User: The target is a DUF4183 domain-containing protein from Paenibacillus.

Target sequence: MLPTAARYFYMPETDLDLTESAAVAVSQFTNDEGDAVADFSTLGPNSFSNLYINGIIQPGNSYSVNPSELYFPPQSTTIYAGTPIVLETVQLTANVTV

Starting nanobody, numbered sequentially along its chain: QVQLVESGGGLVQAGGSLRLSCAASGSIFNIDSMGWYRQAPGKQRELVAAIYPGDYTTYADSVKGRFTISRDNAKNTVYLQMNSLKPGDTAVYYCNLTLKAGHRIDHYWGQGTQVTVSS

Modelled complex:
């Protein structure tokens, strides 16, 4: 199995009030090189994600991710401006040899 | 292990309407999100619309008020109603599916359906 991993970094400039849900566009994130990203690129079959808010890993049912957005369903939480958000995506592929 | 079958594309005059469908089959577990993306020649693929648990929807600014995403969970099918079509909507439209169980995600693309809007 060969992992392909990417990390995406976002720091809200204003509070994210999650009581009515929120979606954060991929264009708000930068990669490990500090570059803007066009999509969350390591999403495919046999993938997983880890989301960290202020360094604290989030349960999987507290968010959704697709190639273009990070989505938070309604919950009684506010992510304050300046809080670092890190999304890691990992895709596993079979390494088949004869 | 999951197949996405898109239908409903074609040629239409400006101001017309089309309805795209995408049915998912195979090893379907917890559907997390479904969406439609498009890619015009020489351009990057862009999100057109997404639908999330609880039927929360998001739309690209360029299609708000004209396009409507919906889904039928019993059929594992997502739809895109496209009204008031413009030549700038000409693109290949791709269905996207995300399945989720805990931190595990499986993400799939359809093969695409061509939409051509003539002036």
């Amino acid at each position: 199995m060969l992992p392909t991993a990417a990390r995406y970094f976002y720091m809200p400039e204003t509070d994210l009030d999650l009581t009515e849900s929120a979606a954060v566009a991929v264009s708000q994130f930068t990669n490990d090189e500090g570059d803007a990203v066009a999509d969350f690129s390591t999403l495919g079959p046999n993938s997983f994600s880890n989301l960290y808010i202020n360094g604290i890993i989030q349960p999987g049912n507290s968010y959704s991710v697709n190639p273009s957005e990070l989505y938070f369903p309604p919950q009684s939480t506010t992510i304050y401006a300046g809080t670092p958000i890190v999304l890691e995506t990992v895709q596993l592929t079979a390494n088949v040899t004869v | 292990q999951v197949q996405l079958v898109e239908s409903g594309g074609g040629l239409v005059q400006a101001g017309g309407s089309l309805r795209l469908s995408c049915a998912a089959s195979g090893s379907i577990f917890n559907i997390d999100s479904m969406g439609w993306y498009r890619q015009a020649p020489g351009k990057q693929r862009e999100l057109v619309a997404a639908i999330y648990p609880g039927d929360y929807t998001t739309y690209a600014d360029s299609v708000k008020g004209r396009f409507t995403i919906s889904r039928d969970n019993a059929k594992n099918t997502v739809y895109l109603q496209m009204n008031s079509l413009k030549p700038g909507d000409t693109a290949v439209y791709y269905c996207n599916l995300t399945l989720k169980a805990g931190h595990r995600i499986d993400h799939y693309w359809g093969q695409g359906t061509q939409v051509t809007v003539s002036s």

Advisor: All structures and binding effects here come from computation, not measurement.

User: The first trial mutates the nanobody with I105L and Y108F. In CDR3, I105 packs against target S47 and F48 and pairs its backbone with S47, while Y108 grazes target P45. What happens?

Advisor: Predicted stability is essentially unchanged, so the starting design remains the incumbent, the best so far. L105 adds a backbone hydrogen bond to S47 but loses the packing, while F108 settles against P45. The gains and losses may cancel.

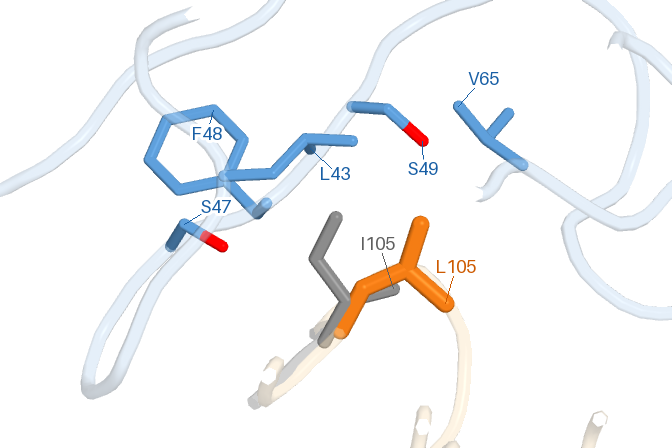
I105L beside target S47, F48 and S49, with the old side chain gray, the new one orange and target residues blue. Throughout, dashed lines are the polar contacts of just the one model drawn; the text goes by what most predictions agree on, which may be fewer bonds.

User: What about Y56F with H107D? Y56 in CDR2 rests on target Y71, and H107 in CDR3 lies against target L43, G44 and P67.

Advisor: The pair is predicted to destabilize the complex greatly, and no reliable pose emerges. Aspartate may be costly against that largely nonpolar patch, though either mutation could be responsible.

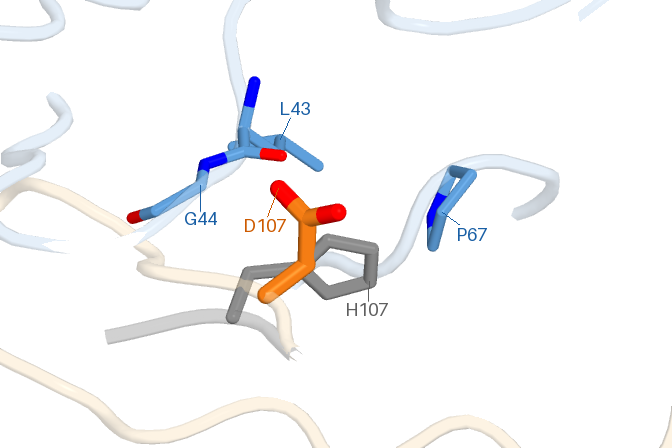
H107D overlaid on the incumbent's pose, with target L43, G44 and P67.

User: Next come Y52L and D106E. Y52 in CDR2 packs against target S64 and Y71 and hydrogen-bonds to N66 and E69. D106 in CDR3 bonds to the backbone of target N46.

Advisor: Strong destabilization is predicted, with no dependable placement of the binder. Leucine lacks tyrosine's ring and hydroxyl, a plausible cause, but the longer glutamate may also contribute.

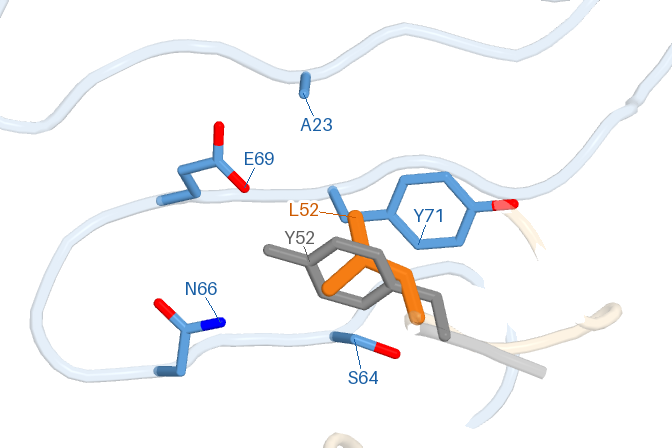
Y52L overlaid on the incumbent's pose, with target S64, N66, E69 and Y71.

User: How do Y56P and G102F fare? Y56 leans on target Y71, and G102 in CDR3 just brushes target G60.

Advisor: They are predicted to destabilize the complex. Both new residues keep those contacts, but binder H103 loses its backbone bond to target S49 while binder I105 gains one to S47. Adding proline and removing glycine may restrict the loops unfavorably.

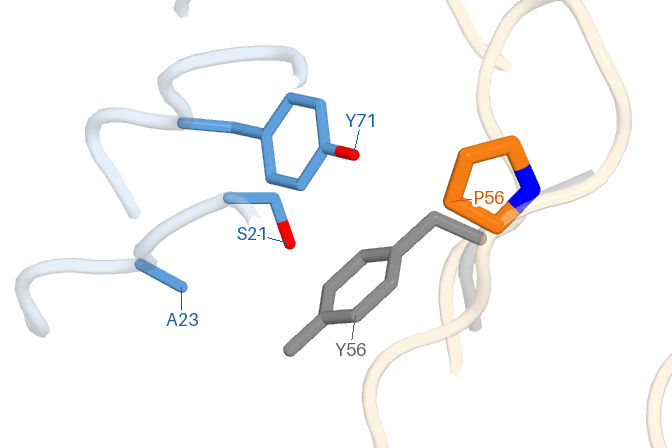
Y56P near target S21, A23 and Y71.

User: And P53Y with K100F? P53 in CDR2 lightly touches target S64 and Y71. K100 in CDR3 lies against target G60 and hydrogen-bonds to the G60 and Y63 backbones.

Advisor: This trial is predicted to destabilize the complex severely, leaving the pose uncertain. Phenylalanine cannot donate lysine's side-chain hydrogen bonds, which may matter, although the added bulk at 53 is another candidate.

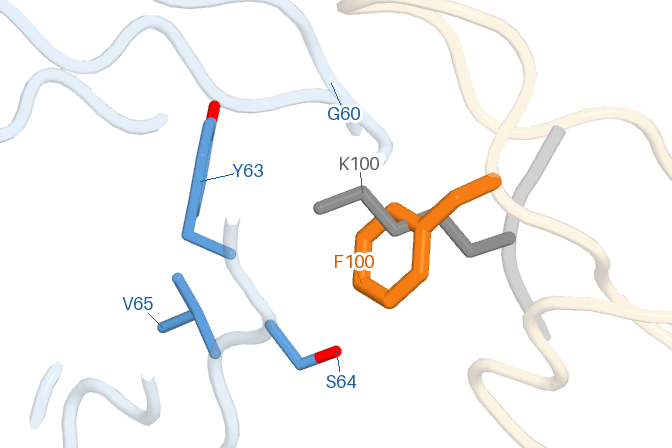
K100F near target G60, Y63, S64 and V65.

User: Suppose H103R accompanies H107D. H103 in CDR3 contacts target F48 and pairs backbones with S49; H107 meets target L43, G44 and P67.

Advisor: The prediction is a large destabilization, without a trustworthy pose. H107D is now common to two such results, though arginine's own effect is unknown.

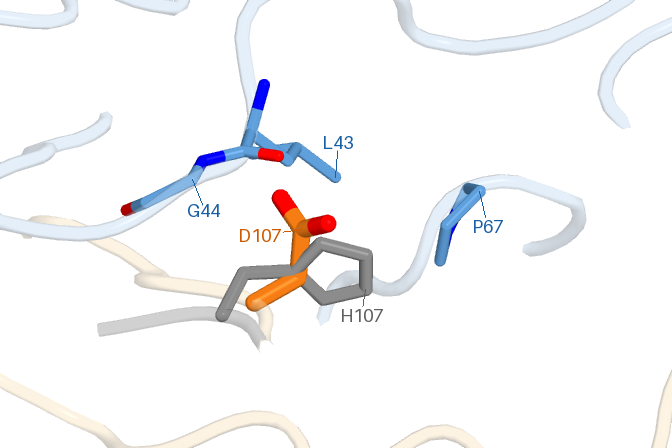
H107D superimposed on the incumbent's pose beside target L43, G44 and P67.

User: What do S33I and P53S do? S33 in CDR1 grazes target N66, and P53 skims target S64 and Y71.

Advisor: They are predicted to destabilize the complex sharply, and the binder has no convincing placement. Such faint original contacts do not explain the result; crowding by isoleucine or altered loop shape is possible.

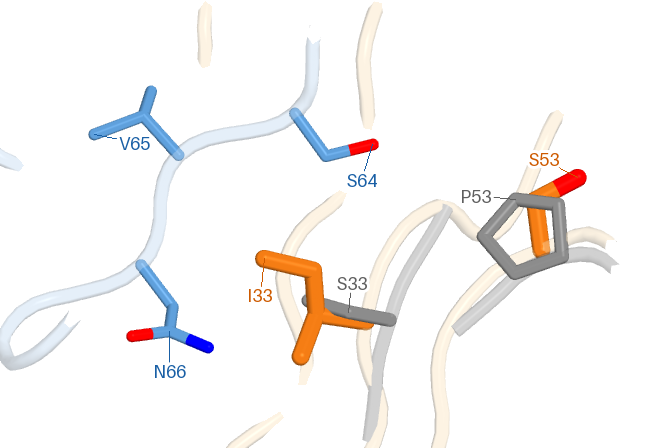
P53S and S33I overlaid on the incumbent's pose, with target S64, V65 and N66.

User: Consider A50E and Y108R. A50 in CDR2 just reaches target N66 and E69, and Y108 brushes target P45.

Advisor: The complex is predicted to be heavily destabilized, with no reliable pose. Glutamate at 50 would bring bulk and negative charge close to target E69, so repulsion is plausible, but Y108R cannot be excluded.

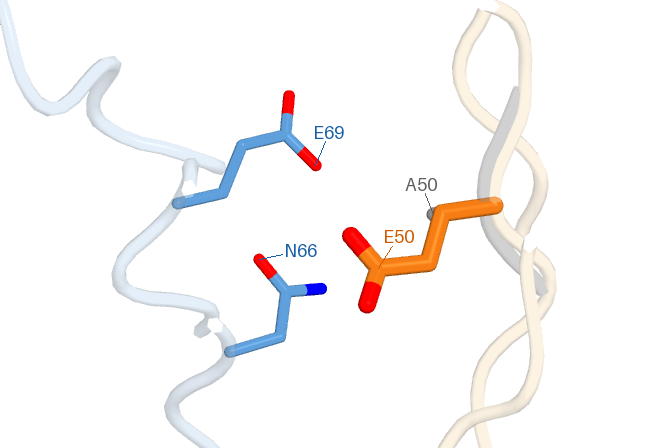
A50E overlaid on the incumbent's pose, with target N66 and E69.

User: What of T58N with H107D? T58 in CDR2 both packs against and hydrogen-bonds to target E69; H107 rests on target L43, G44 and P67.

Advisor: These are predicted to destabilize the complex greatly. No clear pose shows whether asparagine keeps the E69 bond, and H107D might account for the whole loss.

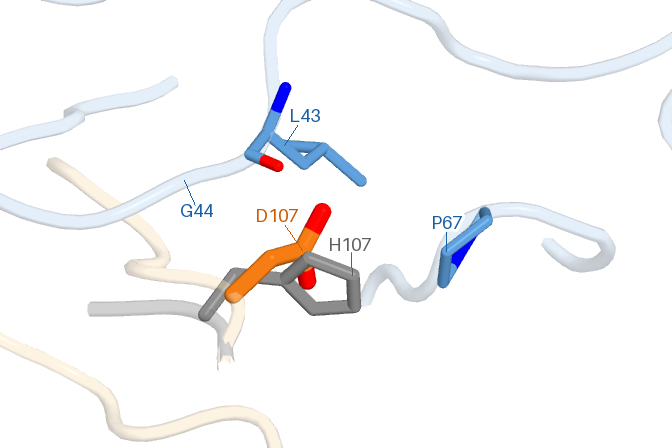
H107D placed on the incumbent's pose near target L43, G44 and P67.

User: And R104S with H107D? R104 in CDR3 only skims target S47 and F48, while H107 occupies its patch at target L43, G44 and P67.

Advisor: Strong destabilization is again predicted, and the pose is unresolved. Since R104 makes so little contact, suspicion falls mainly on the aspartate.

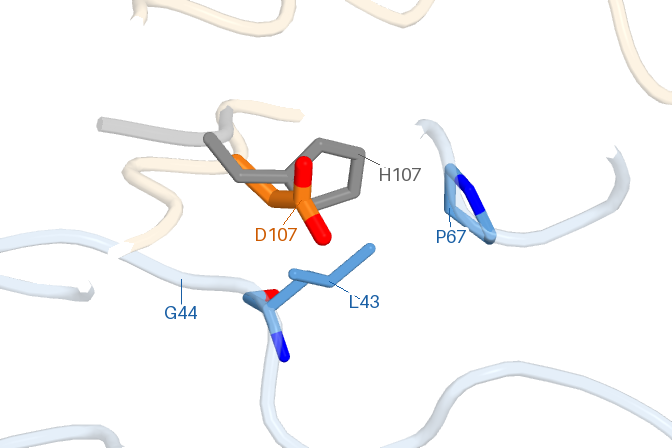
Target L43, G44 and P67 around H107D, overlaid on the incumbent's pose.

User: What if R104L accompanies H107D, starting from those same contacts?

Advisor: That too is predicted to destabilize the complex severely, with no dependable pose. Polar and hydrophobic replacements at 104 give the same result, which points toward the shared H107D.

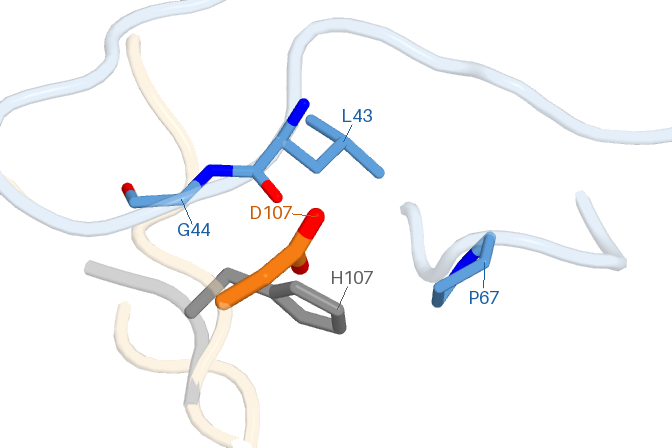
H107D with target L43, G44 and P67, shown on the incumbent's pose.

User: Next are Y56F and N96F. Y56 sits against target Y71, and N96 in CDR3 grazes target N66 and P67.

Advisor: Predicted stability stays about level, and the incumbent stands. F56 packs against target Y71 and P74, F96 meets N66, and binder framework residue Y37 gains hydrogen bonds to target S68. The extra contacts bring no clear benefit, but tolerance of Y56F here further implicates H107D in their earlier pairing.

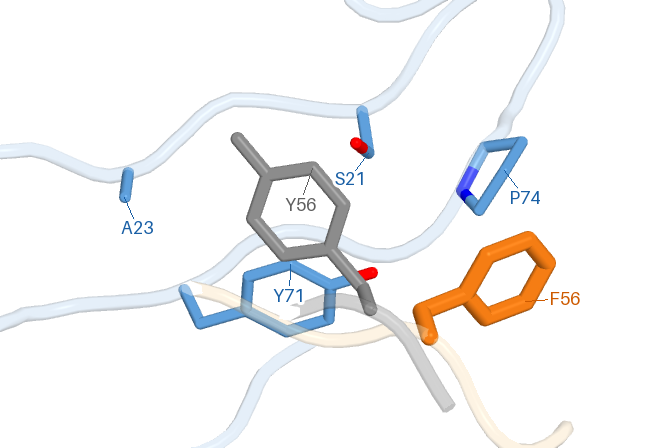
Y56F near target S21, A23, Y71 and P74.

User: How about G102S and R104S? G102 lightly touches target G60, as R104 does target S47 and F48.

Advisor: They are predicted to leave stability much the same, so neither is kept. S102 has no persistent contact, and S104 grazes S47. Binder H103 loses its contacts with target F48 and S49, while binder I105 gains a backbone bond to S47. Losing the S49 bond therefore seems insufficient to explain the Y56P and G102F result.

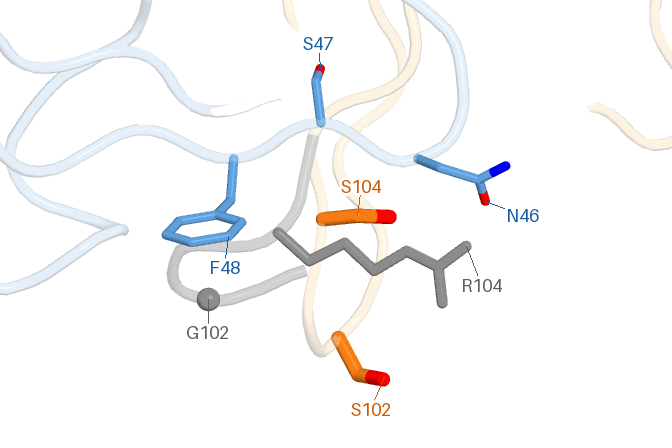
R104S and G102S with target N46, S47 and F48.

User: What follows from T98I and H103S? T98 in CDR3 brushes target V65 and N66; H103 lies on target F48 and pairs backbones with S49.

Advisor: The pair is predicted to stabilize the complex, and both enter the incumbent. I98 packs against N66, and S103 keeps the S49 backbone bond without the F48 packing. Among other changes, binder H107 gains a backbone bond to target L43, while binder Y37 leaves target P67. Fuller packing at 98 or a smaller residue at 103 may help CDR3 settle.

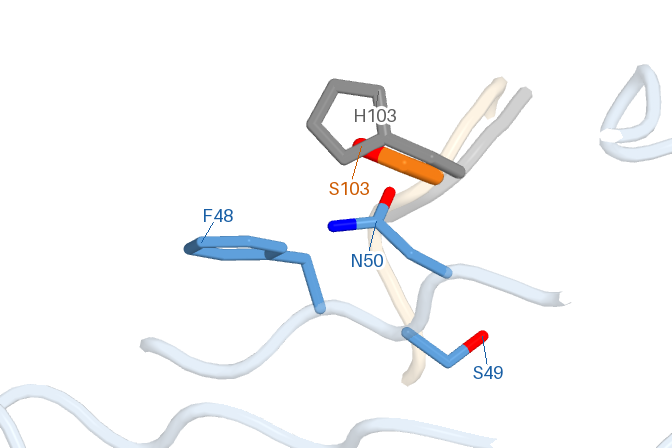
H103S beside target F48, S49 and N50.

User: On that incumbent, what do N96M and D106V do? N96 skims target N66 and P67, and D106 now only grazes the target loop from L43 to N46.

Advisor: Further stabilization is predicted, and both are carried forward. M96 packs against N66, and V106 against G44 and P45. Binder Y37, I105 and H107 add contacts with target S68, F48 and T42, respectively. Replacing loosely engaged polar groups with nonpolar ones probably makes these surfaces easier to bury.

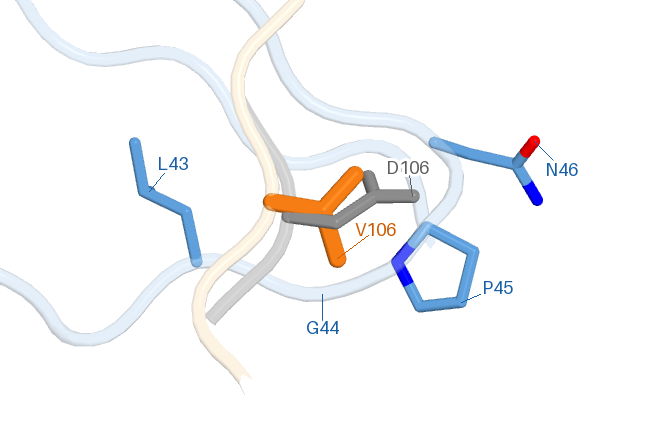
D106V beside target L43, G44, P45 and N46.

User: What about D32N and S103D? D32 in CDR1 hydrogen-bonds to target S64, and S103 pairs backbones with target S49.

Advisor: Together they are predicted to destabilize the complex greatly. N32 keeps the S64 bond, packs there and adds a bond to the target Y63 backbone. However, D103 loses the S49 pairing, and binder I105 and V106 lose packing along target L43 to P45. The new charge may unseat CDR3, though D32N could share the blame.

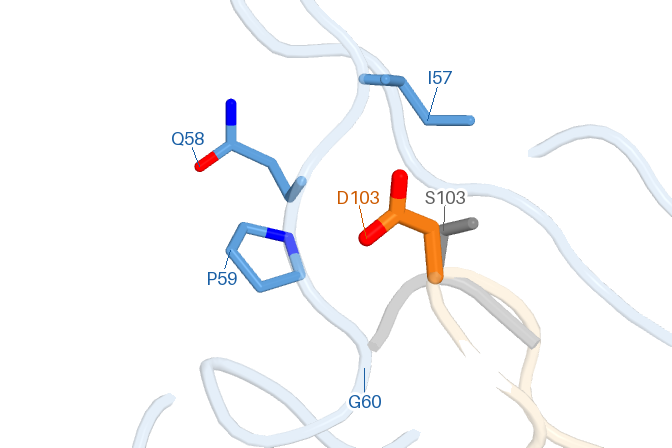
S103D near target I57, Q58, P59 and G60, with the old binder overlaid on the new pose.

User: And Y52W with M96V? Y52 contacts target S64, E69 and Y71 and hydrogen-bonds to N66 and E69; M96 rests on target N66.

Advisor: A large destabilization of the complex is predicted. W52 spreads onto V65 and N66 and keeps the E69 bond but loses the one to N66, while V96 makes no lasting contact. Both mutations remove an interaction with N66, which may be the cost.

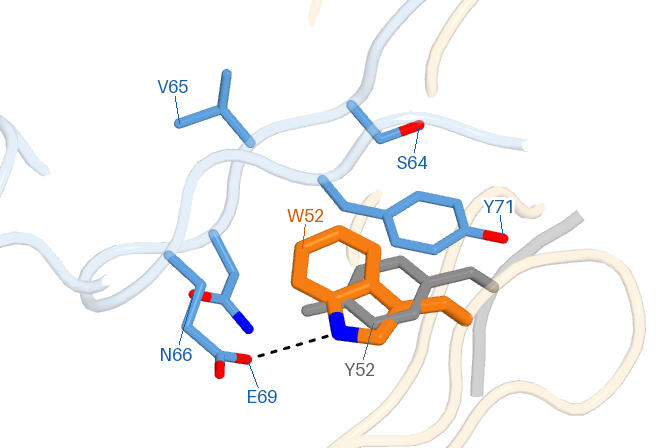
Y52W with target S64, V65, N66, E69 and Y71.

User: How do D32N and Y56A fare? D32 bonds to target S64, and Y56 now packs against target Y71 and P74.

Advisor: They are predicted to destabilize the complex, and the pose shifts. N32 keeps its S64 bond and adds bonds to the target G60 and Y63 backbones, but A56 scarcely reaches Y71 and binder Y52 loses its S64 packing. Alanine may be too small to support this edge, or losing the charge at 32 may matter.

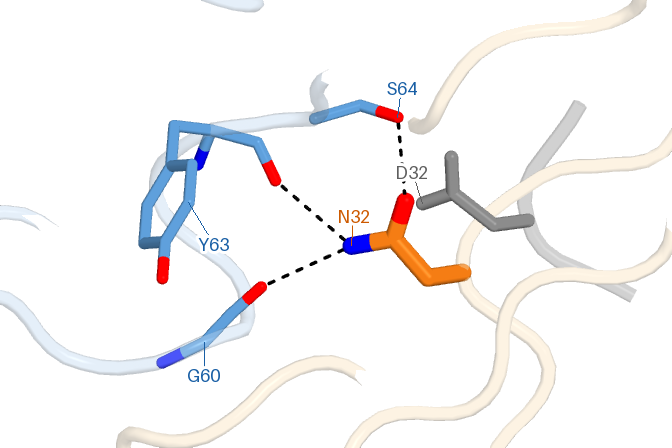
D32N near target G60, Y63 and S64.

User: What happens with P53K and Y56R? P53 grazes target S64, and Y56 lies against target Y71 and P74.

Advisor: This pair is predicted to stabilize the complex and joins the incumbent. R56 trades the ring's packing for a salt bridge with target E20 and a hydrogen bond to its backbone. K53 has no steady contact, and binder Y52 and K100 lose packing against target E69 and G60, respectively. The salt bridge is the likeliest explanation, though its effect is not isolated.

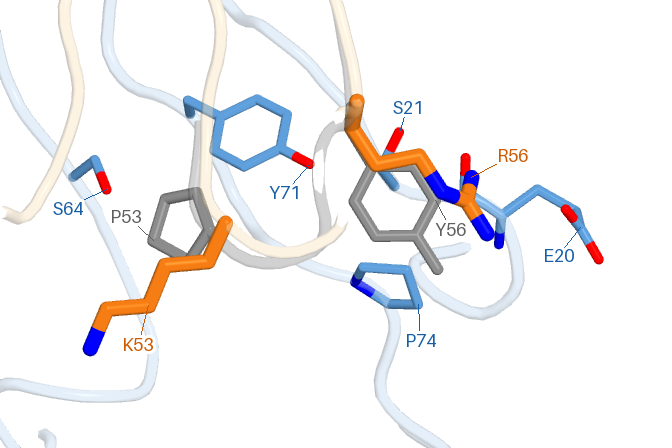
Y56R and P53K with target E20, S21, S64, Y71 and P74.

User: Which design is best overall?

Advisor: The incumbent carrying P53K, Y56R, N96M, T98I, H103S and D106V, a set predicted to stabilize the complex greatly relative to the start.

Its sequence is: QVQLVESGGGLVQAGGSLRLSCAASGSIFNIDSMGWYRQAPGKQRELVAAIYKGDRTTYADSVKGRFTISRDNAKNTVYLQMNSLKPGDTAVYYCMLILKAGSRIVHYWGQGTQVTVSS

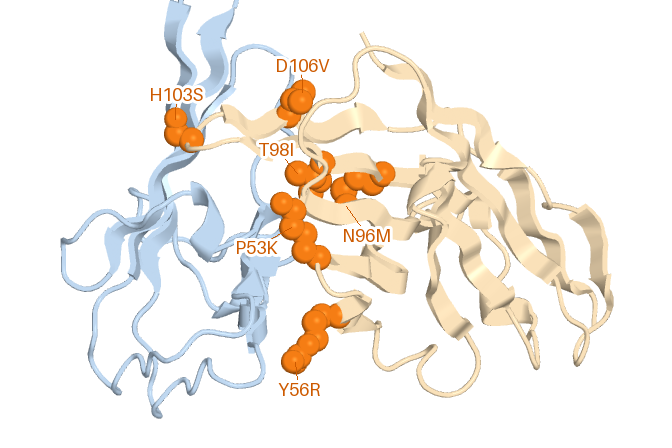
The whole final complex, with the target pale blue, the binder pale orange and side chains that differ from the start as orange spheres.

User: What does this target want from a binder?

Advisor: The predictions favor hydrogen bonds surrounded by close packing along target S64 to Y71. Binder Y37, Y52 and T58 supply hydroxyls, D32 bonds to target S64, and L47, M96, I98 and W109 provide nonpolar surface. Nearby, they favor lysine at 100 for the target G60 and Y63 backbones, and arginine at 56 to reach target E20.

In CDR3, the favored design pairs the backbones of S103 and I105 with target S49 and S47, sets nonpolar V106 on target G44 and P45, and keeps H107 against target L43 and P67.

The predictions argue most consistently against aspartate at 107. More tentatively, since every mutation comes paired with another, they disfavor acids at 50 and 103, leucine or tryptophan at 52, proline or alanine at 56, asparagine at 32, isoleucine at 33 and phenylalanine at 100.